The binder covers a mostly helical surface of the Pre-rRNA-processing protein TSR2 homolog from Rhabditina, where aromatic and aliphatic side chains lie among polar and acidic ones.

Target sequence: MAEEASKEWKEIVDRVICAWSGYQLGIDFSSGGPDTLAKDEWFKEVVAEYILTTRGLKADDLEEWLNNVLYTEFNLILEDESVYPTSAFLLEALGYFKHNDRVRLDQMLNSLPSSETVREVNRKSRPECSDEEEDMEMDDISENSENEPADVSELPCHDS

The binder is a nanobody (VHH), and it starts as: EVQLVESGGGLVQPGRSLTLSCAASGFTVSINIMGWYRQAPGKQRELVALIFLRSIDYADSVKGRFTISRDNAKNSIYLQMNSLRPEDTALYYCAKIRNYKNAWDPDNYAYWGQGTQVTVSS

This is the structural model for those sequences.
Amino acid sequence: MAEEASKEWKEIVDRVICAWSGYQLGIDFSSGGPDTLAKDEWFKEVVAEYILTTRGLKADDLEEWLNNVLYTEFNLILEDESVYPTSAFLLEALGYFKHNDRVRLDQMLNSLPSSETVREVNRKSRPECSDEEEDMEMDDISENSENEPADVSELPCHDS
Amino acid sequence: EVQLVESGGGLVQPGRSLTLSCAASGFTVSINIMGWYRQAPGKQRELVALIFLRSIDYADSVKGRFTISRDNAKNSIYLQMNSLRPEDTALYYCAKIRNYKNAWDPDNYAYWGQGTQVTVSS
Repeated sequence: MAEEASKEWKEIVDRVICAWSGYQLGIDFSSGGPDTLAKDEWFKEVVAEYILTTRGLKADDLEEWLNNVLYTEFNLILEDESVYPTSAFLLEALGYFKHNDRVRLDQMLNSLPSSETVREVNRKSRPECSDEEEDMEMDDISENSENEPADVSELPCHDS
Repeated sequence: EVQLVESGGGLVQPGRSLTLSCAASGFTVSINIMGWYRQAPGKQRELVALIFLRSIDYADSVKGRFTISRDNAKNSIYLQMNSLRPEDTALYYCAKIRNYKNAWDPDNYAYWGQGTQVTVSS
């Protein structure tokens, strides 16, 4: 049946959502409340289902729907103008997926930033990120500068 | 083609209960914004309840008395109305709604059914 194809589509959607820095920043700030991580997993599922099952879906329609979900479930309004490009990306990927155009689909997915890049971009998005620190130093003797990379299987998104 | 068919209205005494039904076709209820609205004679159509995915909202005037629900297998939504009052008398409409933030504005664009009359009278 089409269950294997639906699972594969869900994996494509997961990859795109994990590369969506504005959304991931909202998840990092727990915009959905105490259940934000569970809502994140649910969000990936419902986005994949909506796109796959809605006939004639255009980028404007998907953008509007995504904004409704972000607002109602995450209390999140993205003002970085990223919802439309993400919507357009997802619909183009759907087109290649449905026509078995693996070359173009892989090119699209490979163009997406890694989870590590998204986390780095979001870390730098905080206001007042400046090198003007009151103490400075030029010494790098702080051994607590690395949080050990935890088992990446715990993150909602990670580089594969 | 989007179609919405309401049923379940009637004449009831104050304090009693009614369940309204809305059968939808042409789209999937479970992943769209659905709502119940009502219009009393001489008044504007007003929002009663919204359901979108796992989110549910009610107008303050019905909170605690009315419950919206969804049956995905029947592609339908329902409105359970308990403790009915004369001021709940209205034509009740099922709607598919485009924008959740603006659903409280009666001018929000939606697909509408023809409505089902609820009359609460002694």

Residues are numbered sequentially along each chain, not by an antibody scheme. All structures and binding changes described here come from computation, not laboratory measurement.

At the start, the binder's CDR1 meets target Tyr50, Trp65 and Asn68. CDR2 lies against a largely nonpolar patch that includes Trp42, Trp65 and Val69, and also reaches Glu73. CDR3 runs along the helix from Glu64 to Thr72. Each variant is made from the best design so far, the incumbent, and compared with it.

## Variant 1: F52Y

F52Y in CDR2 is predicted to diminish binding greatly. Binder Phe52 nestles against target Trp65, Asn68, Val69 and Thr72, whereas the tyrosine version cannot be placed with confidence. Perhaps the site has no room or polar partner for the added hydroxyl. The starting design remains the incumbent.

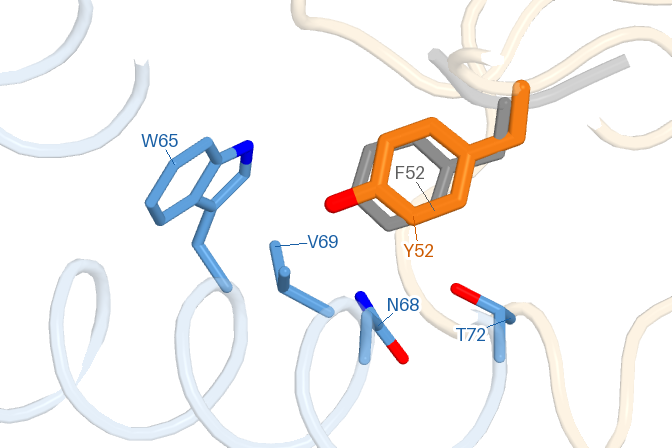
F52Y, with the old side chain in gray, the new one in orange, and target Trp65, Asn68, Val69 and Thr72 in blue. Dashes in these pictures mark polar contacts in a single prediction; some don't hold up in repeat predictions, and the text doesn't count them.

## Variant 2: S55V

With S55V in CDR2, predicted binding is essentially unchanged. Serine hydrogen-bonds to target Glu73 and the backbone of Thr72; valine instead rests against Thr72, while binder Asn99 gains a hydrogen bond to target Glu64. The gains may offset the losses. Ser55 stays.

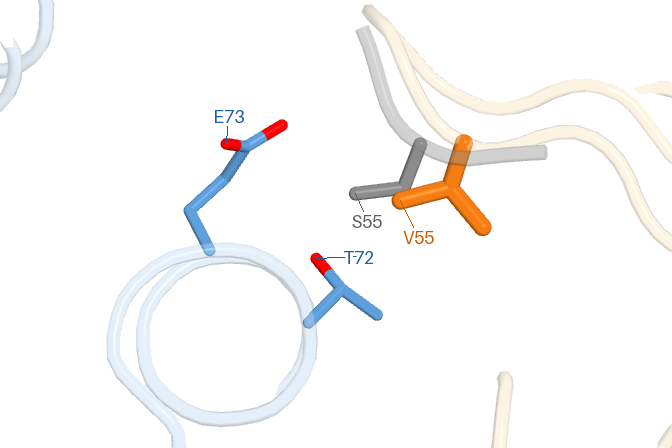
S55V beside target Thr72 and Glu73.

## Variant 3: F52S

F52S sharply reduces predicted binding and is discarded. No reliable pose emerges, plausibly because a small, polar serine cannot replace the ring's packing against target Trp65, Val69 and their neighbours.

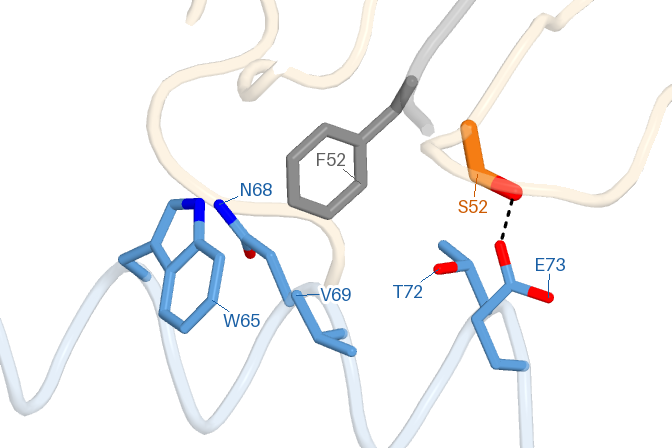
F52S among target Trp65, Asn68, Val69, Thr72 and Glu73.

## Variant 4: R54T+N99S

R54T+N99S, in CDR2 and CDR3, leaves predicted binding about level and is not kept. Binder Arg54 leans on target Trp42 and forms a salt bridge with Glu73; threonine trades these for hydrogen bonds to Glu73, one involving backbone. Binder position 99 only grazes the target either way. Elsewhere, binder Leu53 exchanges target Val46 for Glu73, and binder Tyr100 loses its packing against target Tyr71.

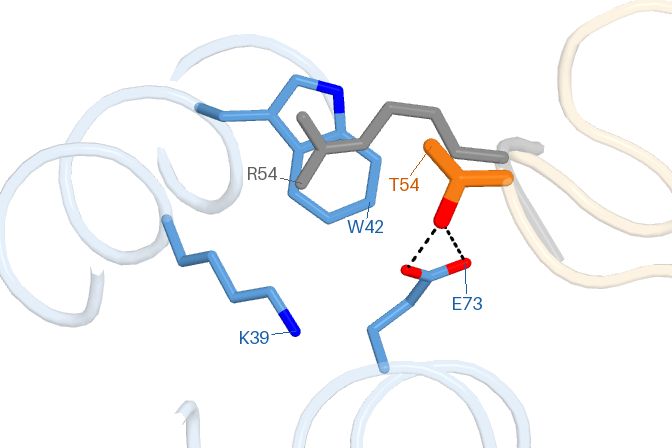
R54T near target Lys39, Trp42 and Glu73.

## Variant 5: R98K+Y100K

Predicted binding is greatly reduced by R98K+Y100K in CDR3, so the incumbent stands. Binder Arg98 forms a salt bridge with target Glu64, binder Tyr100 lies against target Tyr71 and Thr72, and both make backbone hydrogen bonds to Asn68. The double lysine variant has no dependable pose, and neither mutation can be blamed alone.

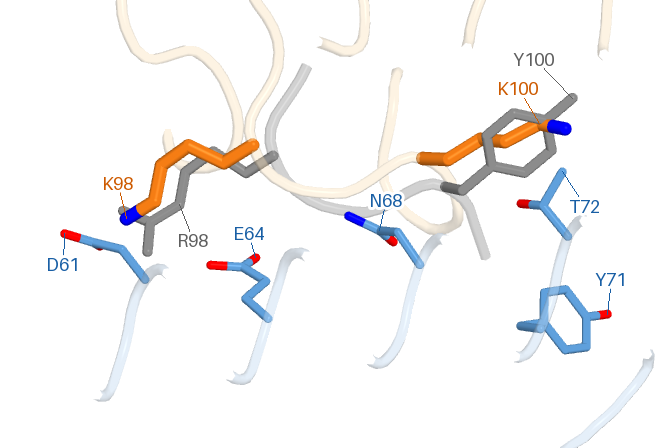
R98K+Y100K with target Asp61, Glu64, Asn68, Tyr71 and Thr72.

## Variant 6: K101R

K101R in CDR3 is predicted to boost binding, and this variant becomes the incumbent. Both lysine and arginine rest on target Tyr71, while binder Ser55 loses its hydrogen bond to target Glu73. Arginine's flat guanidinium group may suit the aromatic ring better, although the contacts alone do not explain the gain.

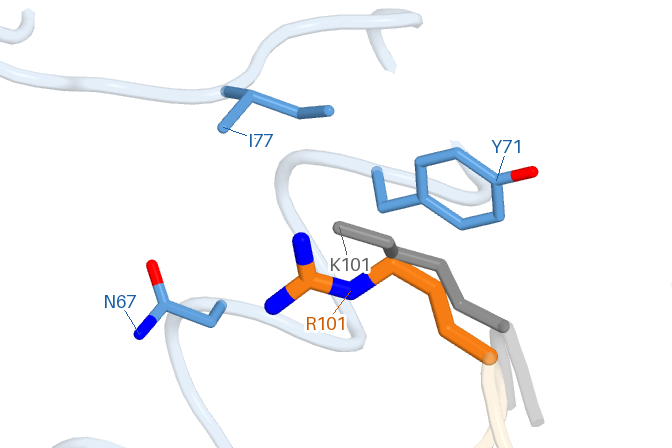
K101R beside target Asn67, Tyr71 and Ile77.

## Variant 7: N99S

N99S on its own reduces predicted binding and is dropped. Asparagine and serine both merely brush target Glu64 and Asn68, so the contacts offer no explanation.

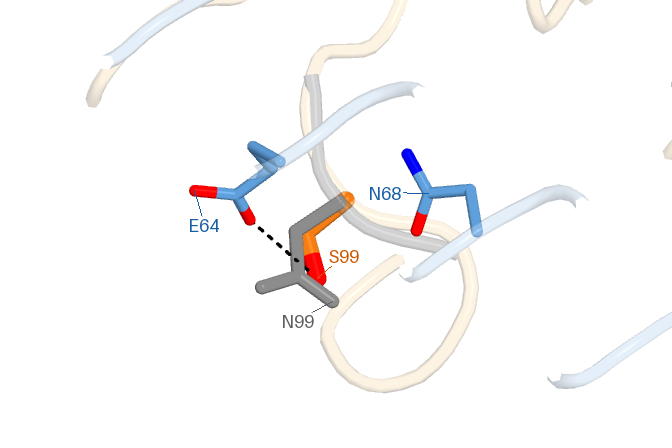
N99S near target Glu64 and Asn68.

## Variant 8: I33N

I33N in CDR1 is predicted to diminish binding. Isoleucine sits against target Asn68, which the new asparagine scarcely reaches. The cost may come from putting a polar amide where a nonpolar side chain is preferred. The incumbent keeps Ile33.

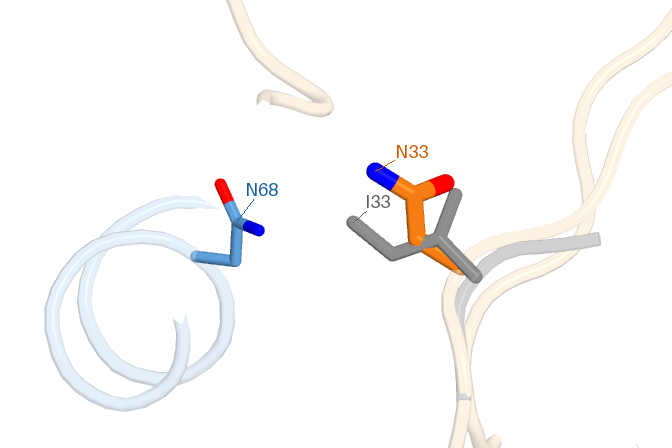
I33N next to target Asn68.

## Variant 9: R54H+N99D

Predicted binding is improved by R54H+N99D, and both mutations are carried forward. Histidine preserves the contact with target Trp42 and replaces the Glu73 salt bridge with packing and hydrogen bonds, one involving backbone. Binder Leu53 also gains contact with Glu73, while binder Asp99 stays at the fringe. The contacts point to position 54, but this pair cannot settle the credit.

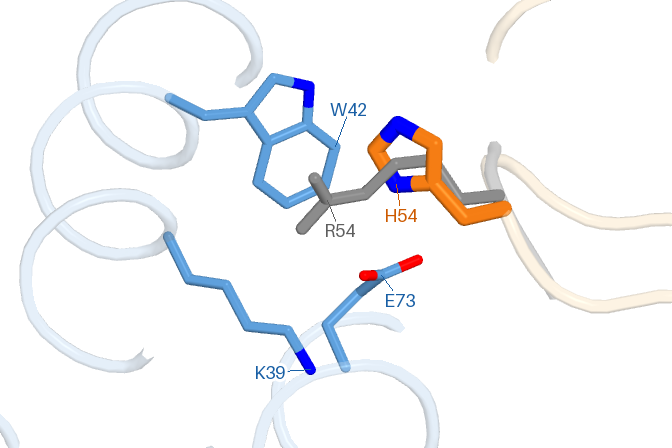
R54H with target Lys39, Trp42 and Glu73.

## Variant 10: I31F

I31F in CDR1 makes no clear difference to predicted binding. Phenylalanine retains the packing against target Tyr50 and the backbone hydrogen bond to Trp65, and also reaches Val46 and Glu49. Binder Leu53, however, loses its contact with target Glu73. The wider reach brings no net gain, and Ile31 stays.

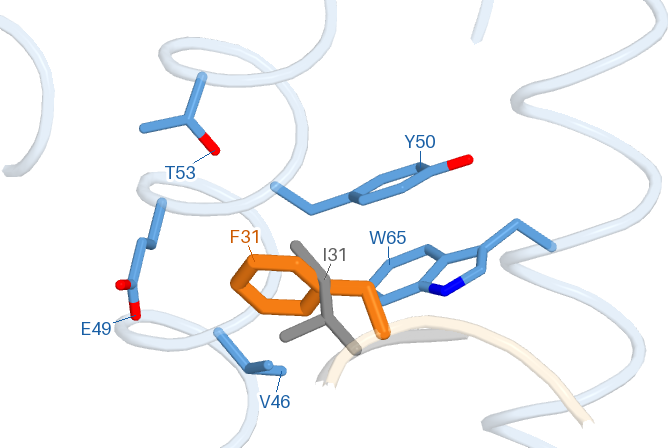
I31F among target Val46, Glu49, Tyr50, Thr53 and Trp65.

## Variant 11: F52T+S55Q

F52T+S55Q greatly reduces predicted binding and is rejected. Binder Ser55 hardly meets the target in the incumbent, whereas Phe52 is closely packed. Losing the ring is the likelier cause, but the variant has no trustworthy pose and the two effects are not separated.

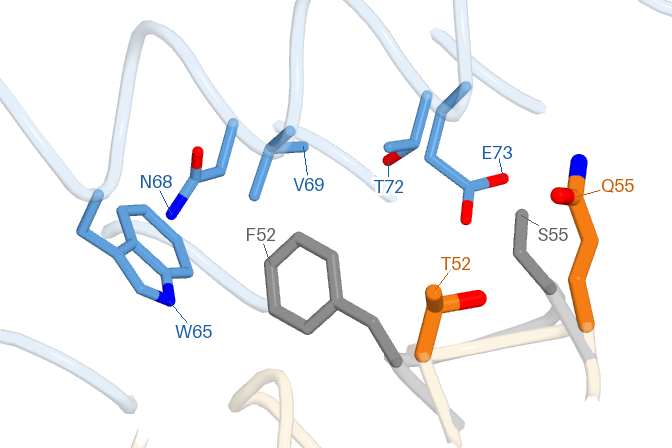
F52T+S55Q with target Trp65, Asn68, Val69, Thr72 and Glu73.

## Variant 12: F52N+R98H

F52N+R98H is predicted to diminish binding severely, and the incumbent holds. The pair removes both the ring against target Trp65 and Val69 and the arginine that pairs with Glu64. Histidine, usually neutral, is probably a poor substitute for that charge, though the modelled complex is too uncertain to show it.

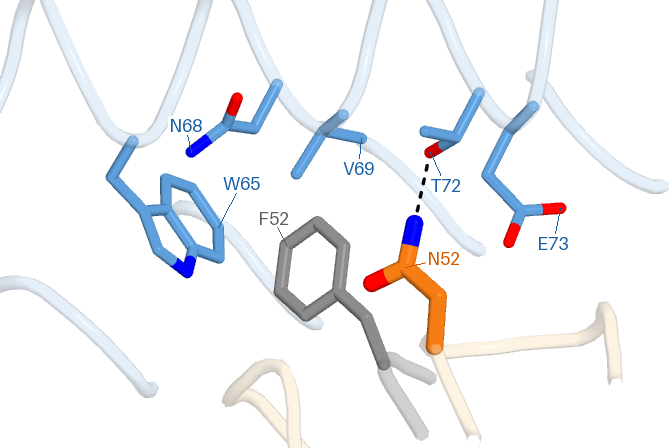
F52N beside target Trp65, Asn68, Val69, Thr72 and Glu73.

## Variant 13: F52N+R98K

With F52N+R98K, predicted binding is again greatly reduced, and the variant is set aside. Lysine keeps a positive charge for target Glu64, yet the binder still cannot be placed reliably. Charge at position 98 is apparently not enough when Phe52 is also lost.

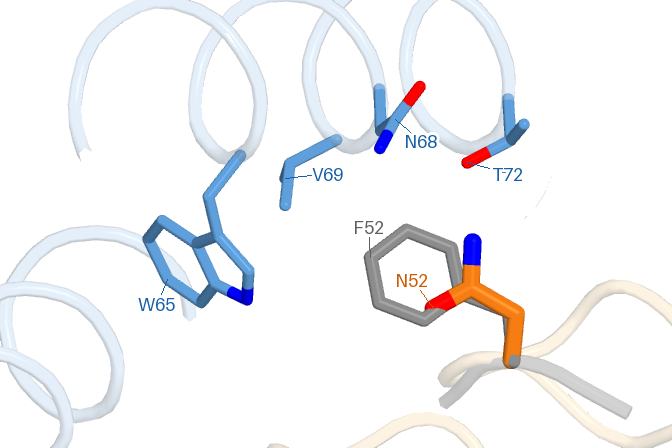
F52N with target Trp65, Asn68, Val69 and Thr72.

## Variant 14: H54R

The reversion H54R reduces predicted binding, so His54 stays. Arginine still touches target Trp42 and Glu73, but a salt bridge replaces histidine's hydrogen bonds. Binder Ser55 regains its bond to Glu73, and binder Leu53 loses its packing there. With Asp99 held constant, this isolates a benefit of histidine, perhaps because its compact ring combines packing with hydrogen bonding.

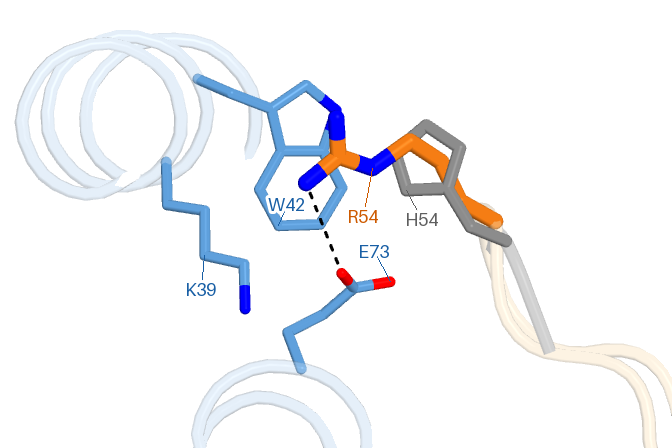
H54R near target Lys39, Trp42 and Glu73.

## Variant 15: Y100S

Y100S is predicted to diminish binding greatly and is not adopted. Serine keeps the backbone hydrogen bond to target Asn68 but replaces packing against Thr72 with a hydrogen bond. Binder Phe52 also loses contact with target Trp65, and binder Asp99 comes close to the like-charged target Glu64. The tyrosine ring may therefore help seat the wider interface.

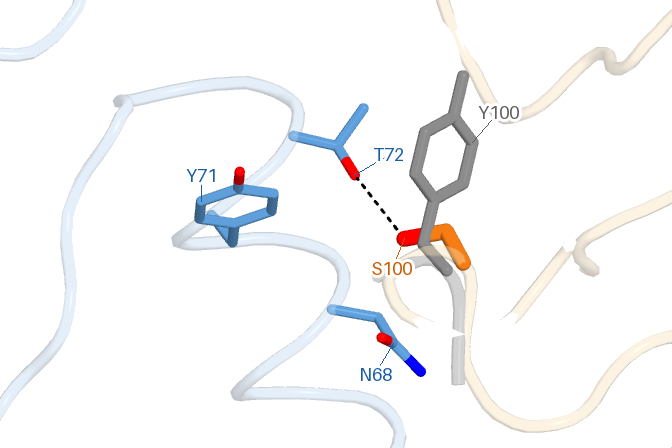
Y100S beside target Asn68, Tyr71 and Thr72.

## Variant 16: D99S

Predicted binding is about unchanged by D99S, and Asp99 remains. Both side chains only skim target Glu64 and Asn68, suggesting that the negative charge adds little here.

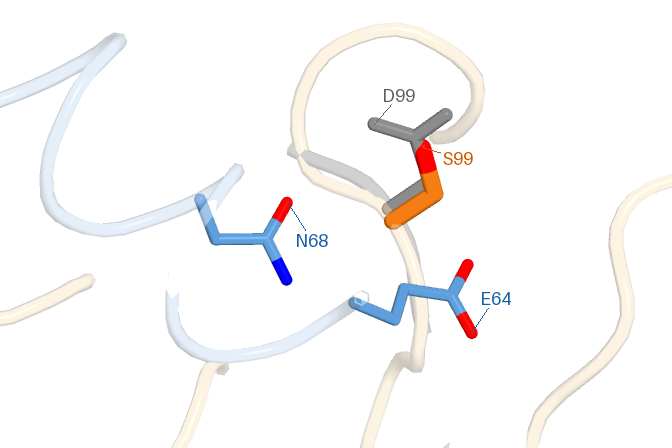
D99S near target Glu64 and Asn68.

## Variant 17: I33L

I33L improves predicted binding and joins the incumbent. Leucine makes less contact with target Asn68 than isoleucine does, so direct contacts do not explain the gain. Asparagine at this position also loses that packing, with the opposite outcome, which suggests that nonpolar character and shape matter more, perhaps by supporting the binder's own loops.

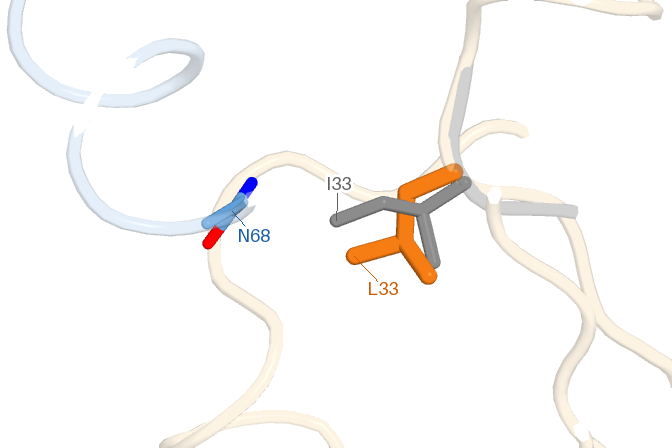
I33L next to target Asn68.

## Variant 18: D99N

The reversion D99N leaves predicted binding much the same, so the incumbent keeps Asp99. Either residue makes only glancing contact with target Asn68. Binder Arg98 gains a salt bridge with target Asp61 and packing against Glu64, without evident benefit.

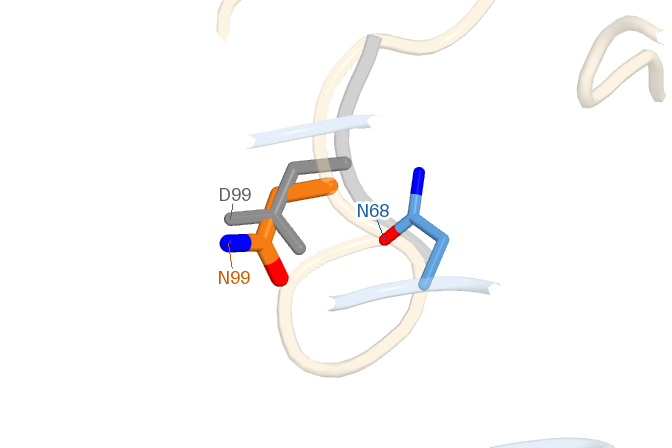
D99N near target Asn68.

## What this target wants from a binder

The best design is variant 17, which carries I33L+R54H+N99D+K101R. Its predicted binding is greatly improved over the start, and its interface is modelled with confidence.

Final sequence: EVQLVESGGGLVQPGRSLTLSCAASGFTVSINLMGWYRQAPGKQRELVALIFLHSIDYADSVKGRFTISRDNAKNSIYLQMNSLRPEDTALYYCAKIRDYRNAWDPDNYAYWGQGTQVTVSS

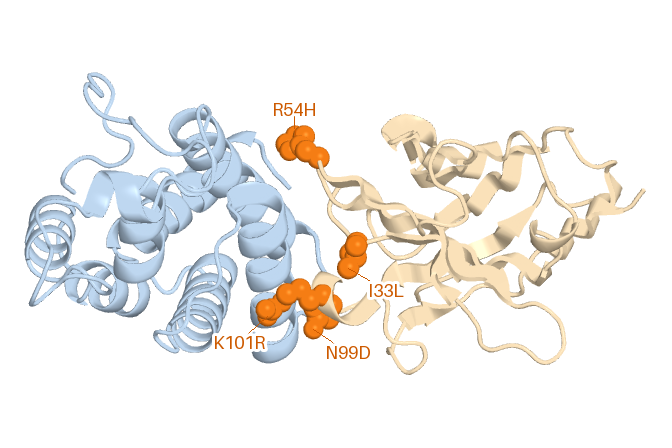
The whole final complex, with the target in pale blue, the binder in pale orange and the side chains that differ from the start as orange spheres.

The predictions favor two aromatic anchors on the binder: Phe52 against target Trp65, Asn68, Val69 and Thr72, and Tyr100 against target Asn68, Tyr71 and Thr72. Around them, they prefer histidine to arginine at position 54, facing target Trp42 and Glu73, and arginine to lysine at 101, where the final design meets target Tyr71 and Ile77. Position 33 does best with nonpolar leucine.

Binder Ile31 and Leu53 supply further nonpolar packing, and Arg98 pairs with target Glu64, although Leu53 is never mutated and Arg98 never alone. Phenylalanine at 31 and valine at 55 are tolerated. Peripheral position 99 accepts aspartate or asparagine, while the effect of serine depends on the comparison.

The predictions argue against replacing Phe52, even with tyrosine, against small polar residues at either aromatic anchor, and against asparagine at 33. Added contacts alone are no assurance of better predicted binding.